# Side-chain replacements in a minibinder for a DUF3227 protein

The target is a DUF3227 domain-containing protein from Candidatus Bathyarchaeota archaeon, possibly a single domain of it.

Target sequence: MGLVRMACGEDKEIIEVFRNVFRRVISSCLGGSVVEAVLFLLRERLRRDPFEVLWDDPKAFYSEMFRVFGDGAKVLVSVLVVGINNKYGLREDPSRLLEVMRSGQGSPDYVRSFMRRVAEVAGGE

Starting binder sequence: MSKKEKEKEIKRKIMEDFRKAFRLLDKYLKKKENGDDDDEIEEIAKEIEKALERLEKLIKEFLKKKQ

Predicted starting complex, target first:
Amino acid sequence: MGLVRMACGEDKEIIEVFRNVFRRVISSCLGGSVVEAVLFLLRERLRRDPFEVLWDDPKAFYSEMFRVFGDGAKVLVSVLVVGINNKYGLREDPSRLLEVMRSGQGSPDYVRSFMRRVAEVAGGE
Amino acid sequence: MSKKEKEKEIKRKIMEDFRKAFRLLDKYLKKKENGDDDDEIEEIAKEIEKALERLEKLIKEFLKKKQ
Repeated sequence: MGLVRMACGEDKEIIEVFRNVFRRVISSCLGGSVVEAVLFLLRERLRRDPFEVLWDDPKAFYSEMFRVFGDGAKVLVSVLVVGINNKYGLREDPSRLLEVMRSGQGSPDYVRSFMRRVAEVAGGE
Repeated sequence: MSKKEKEKEIKRKIMEDFRKAFRLLDKYLKKKENGDDDDEIEEIAKEIEKALERLEKLIKEFLKKKQ
């Protein structure tokens, strides 16, 4: 069955919208070439779409972010969350999201809820 | 140096430059959160901009050869 292994139709849409939000927010903060390099480096290390990994296994996603960026991984996530909050009127706590991603506590459900909320406000679902 | 070895070295350099730029950005965010002097914050912002410009040039060169 493909549901657990792969995103279903709704999940694919959420992931796609979130990817576009990531590109927009990070490009606005750090520049378009920077965002493309971030995604390229993560794609190479994860060997998958980074945002599918974020959906499936946030700890694995964060671990590779940390291998690439060191302590800068926290900064990148914080910039993303703050940028999303400012652009779309959300109130996600960067520290809470980081704790869940880094530790794996709370399972992927917390991160998926965040991604869904972002997709709803950014994608007009 | 082989093509593979050169590619690995360029990637390492890019990752190291990212880490340096993010350390500056972390410093900026903390000083802004703490309400530090606007002139000091602005100087760090200029350092970040220059670091990102250098990084962008290196990234574009690398990605052009990969893509």

All structures and binding effects here are model predictions, and experiments might show something different.

## Asp26 to Tyr

Replacing Asp26 with Tyr in the binder's first helix is predicted to impair binding. A small acidic side chain becomes a large aromatic one, but neither design can be placed reliably on the target, so no contact explains the result. The starting sequence remains the working design, against which variants are compared.

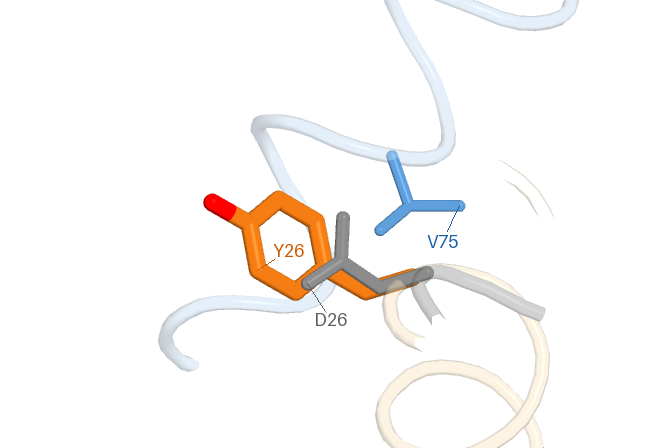
Binder Asp26 to Tyr is shown with target Val75, with the old side chain gray, the new one orange and the target's residues blue. Only one of the repeated predictions is pictured each time, with dashes for its possible hydrogen bonds; some don't hold up in repeat predictions, and the text doesn't count them.

## Phe18 to Tyr, Leu29 to Val and Leu63 to Asp

This variant changes Phe18 to Tyr and Leu29 to Val in the binder's first helix, and Leu63 to Asp in its second. Computed binding goes down. The replacements add a hydroxyl, a helix-unfriendly branch near the backbone and a charge, respectively. With the pose still uncertain, none can be singled out, and none is kept.

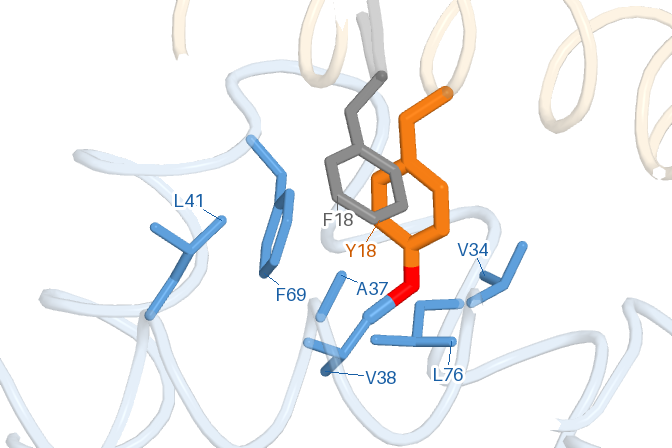
Binder Phe18 to Tyr, with target Val34, Ala37, Val38, Leu41, Phe69 and Leu76.

## Phe22 to Tyr

Phe22 to Tyr, in the binder's first helix, is predicted to be harmful and is dropped. The only addition is a hydroxyl, which is costly to bury without a hydrogen-bond partner. That could be the reason, though there is no dependable pose to check it against.

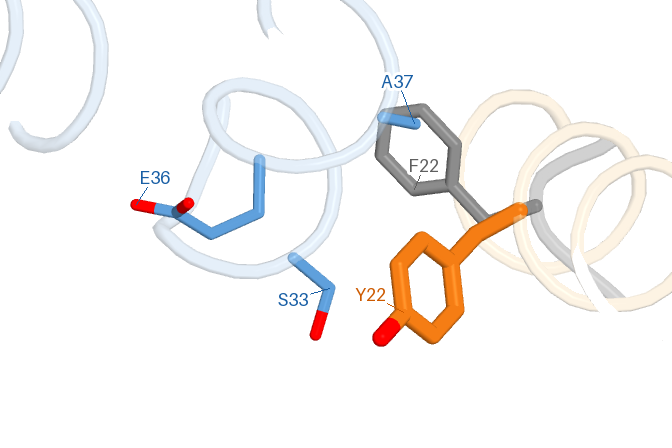
Binder Phe22 to Tyr, with the old binder laid onto the new pose and target Ser33, Glu36 and Ala37 drawn.

## Leu29 to Glu

When the binder's Leu29 becomes Glu, computed binding goes down. A charge may be less welcome here than a nonpolar side chain, but the binder's placement is unresolved in both versions. The working design keeps Leu.

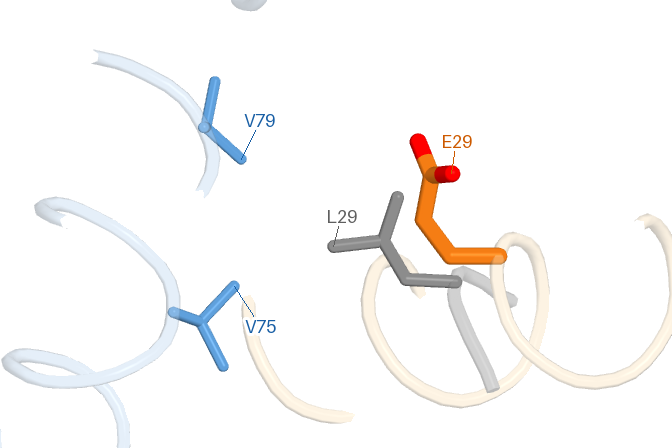
Binder Leu29 to Glu, with target Val75 and Val79.

## Leu52 to Ala

Shortening Leu52 to Ala in the binder's second helix is predicted to impair binding. Ala suits a helix but offers little surface for packing, whether within the binder or against the target. No reliable pose distinguishes these possibilities, and Leu stays.

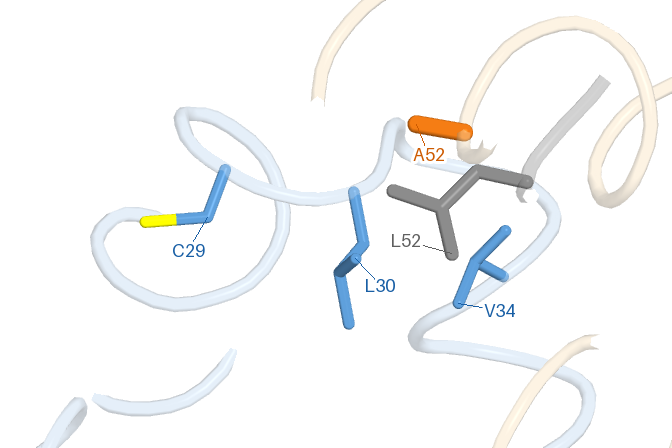
Binder Leu52 to Ala, with target Cys29, Leu30 and Val34.

## Met15 to Ile

Met15 to Ile, in the binder's first helix, is predicted to be helpful. Where there was no trustworthy pose, the binder now has a defined one, with Ile15 resting against target Leu41. Ile is stiffer than Met and may offer that leucine a better-defined hydrophobic surface. This variant becomes the working design.

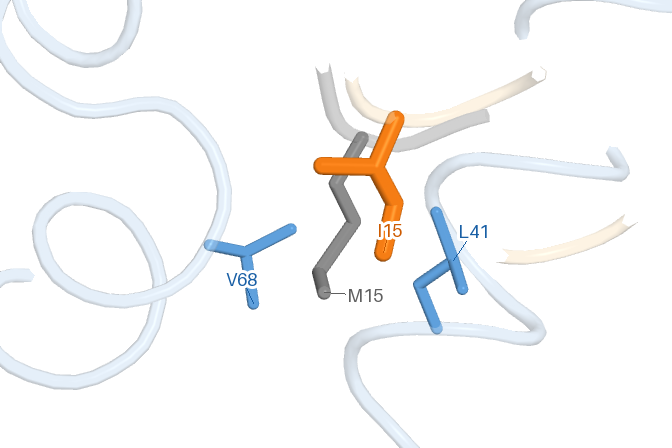
Binder Met15 to Ile, with target Leu41 and Val68.

## Phe18 to Leu and Glu53 to Ala

With the binder's Phe18 changed to Leu and Glu53 to Ala, computed binding goes up sharply. Phe18 lay against target Val34, Ala37, Val38, Leu41 and Phe69, whereas Leu18 keeps only Val34 and Phe69. Position 53, in the second helix, has no lasting target contact in either form. Elsewhere, binder Leu63 comes to rest on target Phe40.

Touching more residues does not guarantee a better fit. The smaller Leu may let the helices settle onto the target, while Ala may stabilize its own helix. Their contributions cannot be separated, and both are carried forward.

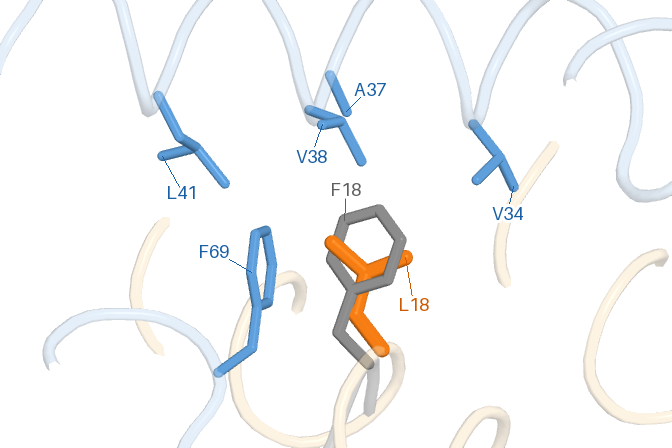
Binder Phe18 to Leu, with target Val34, Ala37, Val38, Leu41 and Phe69.

## Phe62 to Leu

Phe62 to Leu, in the binder's second helix, is predicted to be very harmful. Both side chains meet target Phe40, but the surrounding interface shifts. Binder Leu52, Ile59 and Leu63 lose their contacts with target Leu30, Val34 and Phe40, respectively. New ones form from binder Lys11, Phe22 and Leu55 to target Phe40, Val34 and Ser33, in that order.

The aromatic ring probably helps seat the second helix in a way Leu cannot. Phe62 is retained.

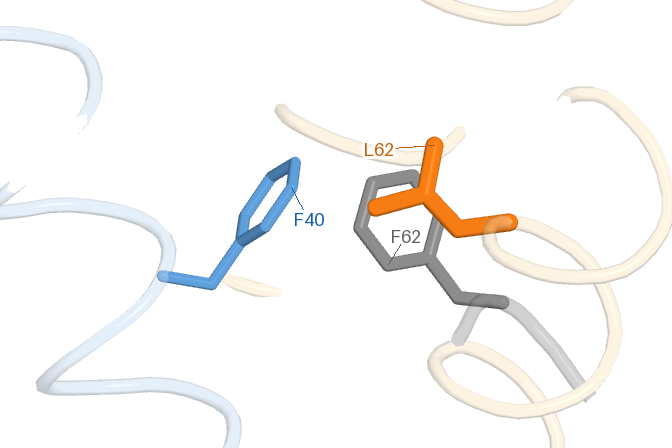
Binder Phe62 to Leu, with target Phe40.

## Lys66 to Met

Changing Lys66 to Met near the end of the binder's second helix is predicted to impair binding. Met lies against target Phe40 as Lys did, while binder Phe22 loses touch with target Val75. A positive charge can interact favorably with an aromatic ring, so its removal may matter. The replacement is set aside.

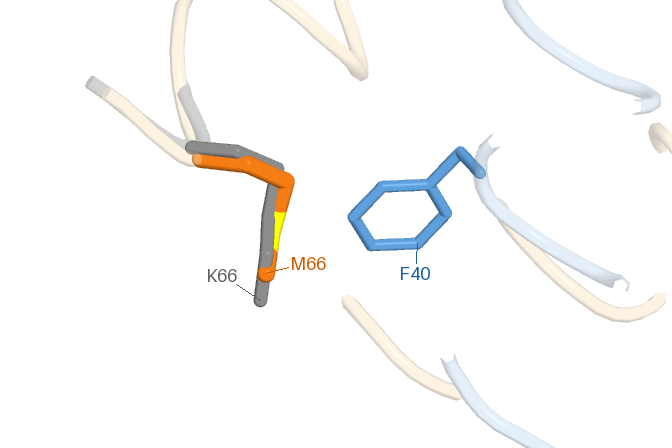
Binder Lys66 to Met, with target Phe40.

## Lys66 to Arg

The binder's Lys66 to Arg replacement is predicted to be harmless, leaving binding about the same. Arg preserves both the contact with target Phe40 and the positive charge. Together with the Met result, this suggests that a long, basic side chain suits the position. With no clear gain, the working design keeps Lys.

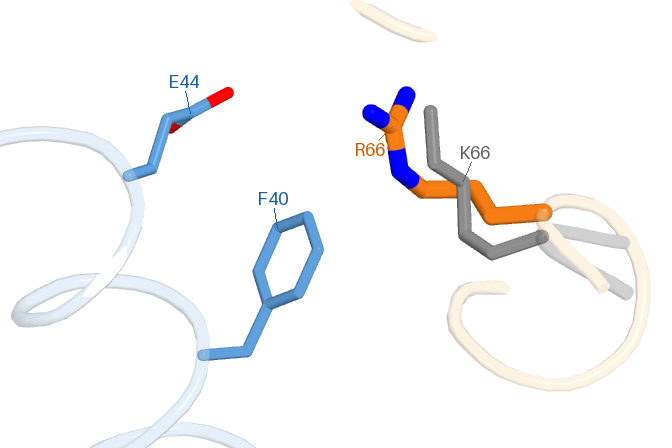
Binder Lys66 to Arg, with target Phe40 and Glu44.

## Glu56 to Ile

Computed binding goes down steeply when Glu56 in the binder's second helix becomes Ile. Glu lay against target Ser33, whereas the variant no longer has a reliable pose. A branched, nonpolar side chain may fit poorly beside the serine's hydroxyl, with which it cannot form a hydrogen bond. Ile is not adopted.

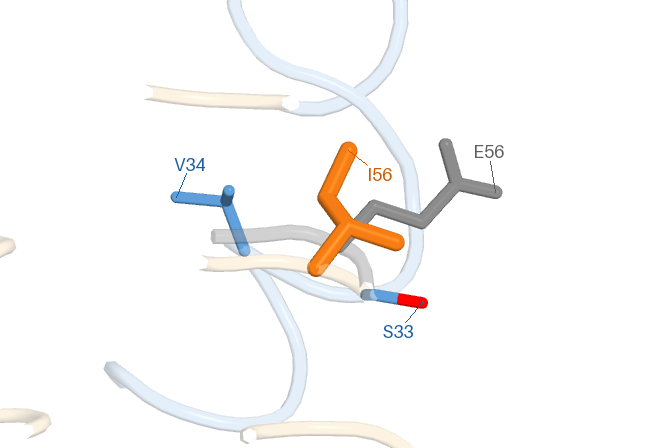
Binder Glu56 to Ile, with target Ser33 and Val34.

## Leu29 to Met, Leu52 to Phe and Lys60 to Met

Together, the binder replacements Leu29 to Met, Leu52 to Phe and Lys60 to Met are predicted to impair binding severely. Leu29 grazed target Val79, and Met29 grazes Val75 instead. Phe52 keeps the contact with target Leu30 and also reaches Val34. Position 60, in the second helix, only brushes target Ser33 either way.

The larger ring might crowd the interface, but these contacts do not identify a cause. The whole set is discarded.

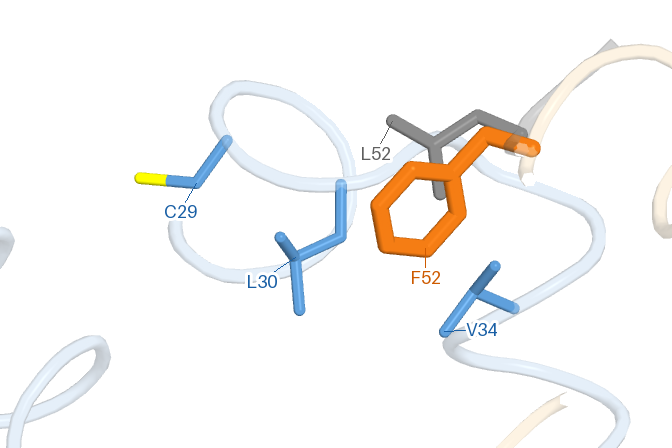
Binder Leu52 to Phe, with target Cys29, Leu30 and Val34.

## Lys11 to Arg and Phe62 to Leu

Pairing Lys11 to Arg in the binder's first helix with Phe62 to Leu is predicted to be very harmful. Arg11, like Lys, leans on target Leu41 and forms a salt bridge with Glu44. Leu62 still meets target Phe40, but binder Leu52 and Ile59 again lose target Leu30 and Val34.

Phe62 to Leu alone gave a large predicted loss, so it is the likely cause, and Arg11 evidently does not rescue it. Neither is kept.

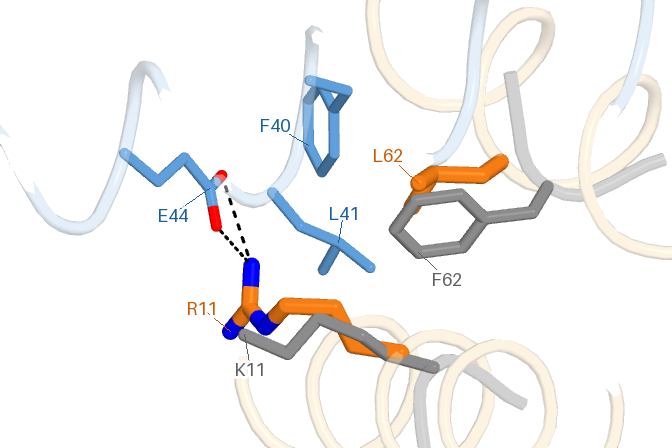
Binder Lys11 to Arg and Phe62 to Leu, with target Phe40, Leu41 and Glu44.

## Leu63 to Phe

Leu63 to Phe, in the binder's second helix, is predicted to improve binding. Leu touched target Glu36 and Phe40, and Phe adds Ala37 to these. Alanine's small side chain plausibly leaves room for a ring, which can also pack against Phe40. Because this replacement is made alone, the gain can be assigned to it, and it enters the working design.

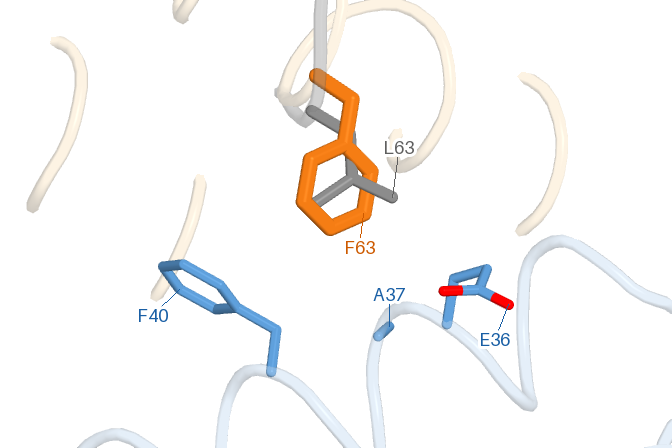
Binder Leu63 to Phe, with target Glu36, Ala37 and Phe40.

## Ile14 to Val

Trimming Ile14 to Val in the binder's first helix leaves computed binding essentially unchanged. Either side chain makes only glancing contact with target Ala37, so the missing carbon probably contributes little to the interface. Ile14 stays.

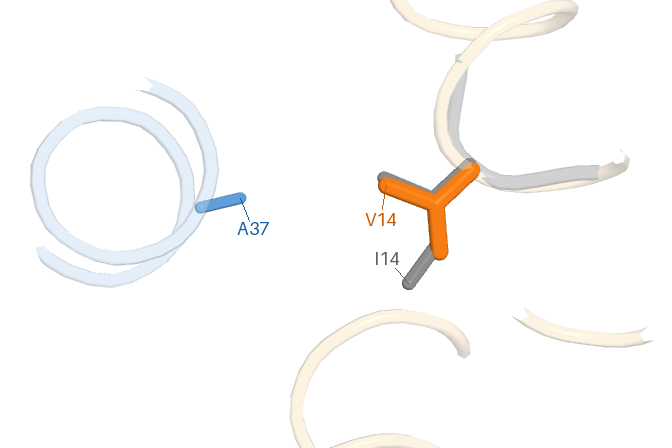
Binder Ile14 to Val, with target Ala37.

## Leu18 to Val and Phe22 to His

Changing the binder's Leu18 to Val and Phe22 to His sends computed binding far down. Leu18 sat against target Val34 and Phe69, and Phe22 against Phe69, Gly72 and Leu76. The variant has no dependable pose.

Val has a shorter reach and His is more polar, so either could weaken this hydrophobic cluster. The working design takes neither.

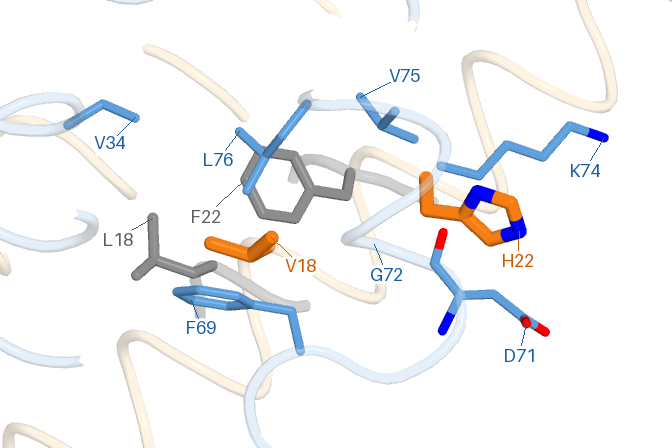
Binder Phe22 to His and Leu18 to Val, with target Val34, Phe69, Asp71, Gly72, Lys74, Val75 and Leu76.

## Ile10 to Ala, Leu29 to Met and Glu56 to Asp

The combination of Ile10 to Ala, Leu29 to Met and Glu56 to Asp in the binder is predicted to be helpful. Position 10, in the first helix, makes no persistent target contact before or after. Met29 packs against target Ser78, where Leu only skimmed Val79. Asp56 forms a hydrogen bond with target Ser33, which Glu merely lay against.

The shorter acid may place its carboxylate better for the serine, consistent with the poor prediction for Ile here. Still, no replacement is isolated, and Met29 also appeared in a strongly unfavorable combination. All three are carried forward.

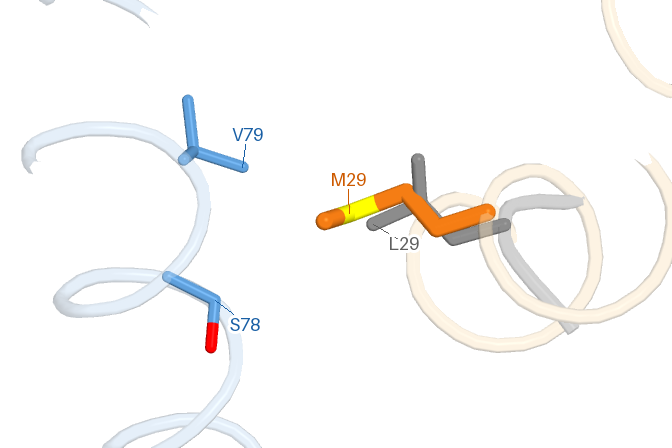
Binder Leu29 to Met, with target Ser78 and Val79.

## Lys11 to Asn, Ile15 to Phe and Phe22 to His

Lys11 to Asn, Ile15 to Phe and Phe22 to His, all in the binder's first helix, are together predicted to impair binding greatly. Lys11 touched target Leu41 and formed a salt bridge with Glu44. Ile15 lay against target Leu41 and Val68, and Phe22 against Phe69, Gly72, Val75 and Leu76. The variant cannot be placed with confidence.

Lost charge, added bulk and added polarity could each contribute. His22 recurs in a large predicted loss but is never tested alone. The variant is dropped.

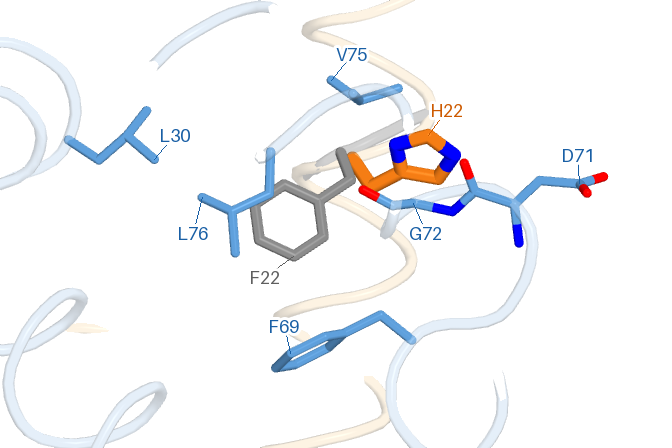
Binder Phe22 to His, with the variant laid onto the earlier design's pose and target Leu30, Phe69, Asp71, Gly72, Val75 and Leu76 drawn.

## Glu7 to Ile and Leu58 to Ser

With the binder's Glu7 changed to Ile and Leu58 to Ser, computed binding goes down. Glu7, in the first helix, sat near the like-charged target Glu44. Ile removes that pairing but finds no stable contact. Position 58, in the second helix, has no steady target partner either way, while binder Leu55 gains target Val34.

These contacts do not explain the loss. Ser58 may weaken the binder's own fold enough to outweigh any relief from repulsion. Neither replacement is kept.

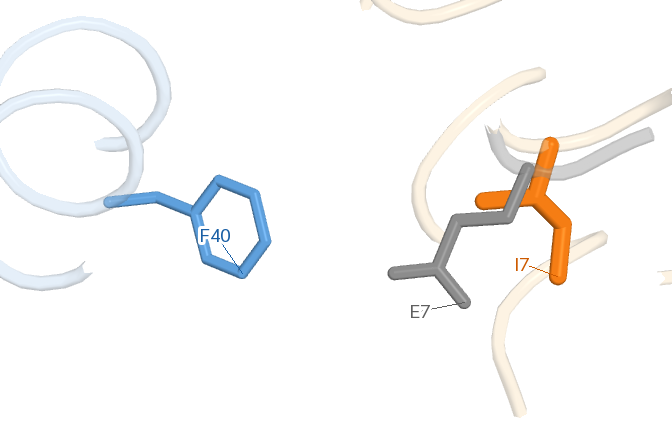
Binder Glu7 to Ile, with target Phe40.

## The resulting design

The best design carries Ile10 to Ala, Met15 to Ile, Phe18 to Leu, Leu29 to Met, Glu53 to Ala, Glu56 to Asp and Leu63 to Phe. Its predicted binding is far better than that of the starting sequence, and its interface is modelled with confidence.

Final binder sequence: MSKKEKEKEAKRKIIEDLRKAFRLLDKYMKKKENGDDDDEIEEIAKEIEKALARLDKLIKEFFKKKQ

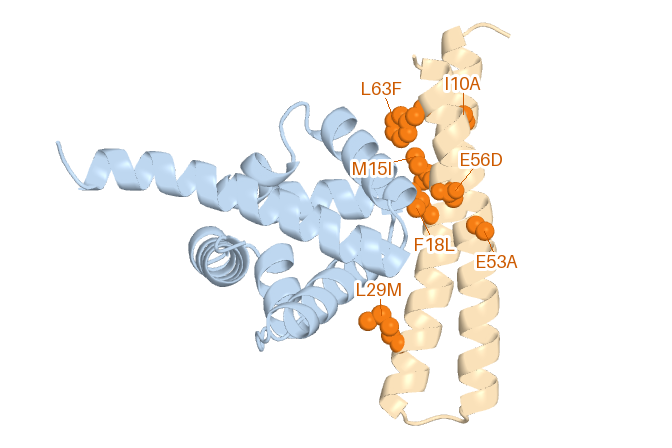
The whole final complex, with the target pale blue, the binder pale orange and side chains that differ from the start as orange spheres.

## What this target wants from a binder

The predictions favor two helices presenting hydrophobic side chains of well-matched size. On the binder's first helix, these are Ile15 against target Leu41 and Val68, Leu18 against Val34 and Phe69, and Phe22 against Phe69, Gly72, Val75 and Leu76. On the second, binder Leu52 covers target Leu30, and Ile59 lies across Ser33, Val34 and Ala37. Around target Phe40, the predictions favor aromatic rings at binder positions 62 and 63 and a basic residue, Lys or Arg, at 66.

Polar contacts complete the modelled interface. Binder Lys11 pairs with target Glu44, Asp56 forms a hydrogen bond with Ser33, and Arg19 bonds to the backbone of Arg67 and Val68. Their individual value is less certain, since Asp56 arrived with other replacements, Lys11 never changed alone and Arg19 was never varied.

The clearest things to avoid, both with large predicted losses, are Leu at binder position 62 and Ile at 56. Met at 66 is also disfavored, as are Tyr at 22 or 26, Glu at 29 and Ala at 52, although those four were judged without a reliable pose. Overall, the predictions favor a close fit over extra bulk, with a polar partner retained for target Ser33.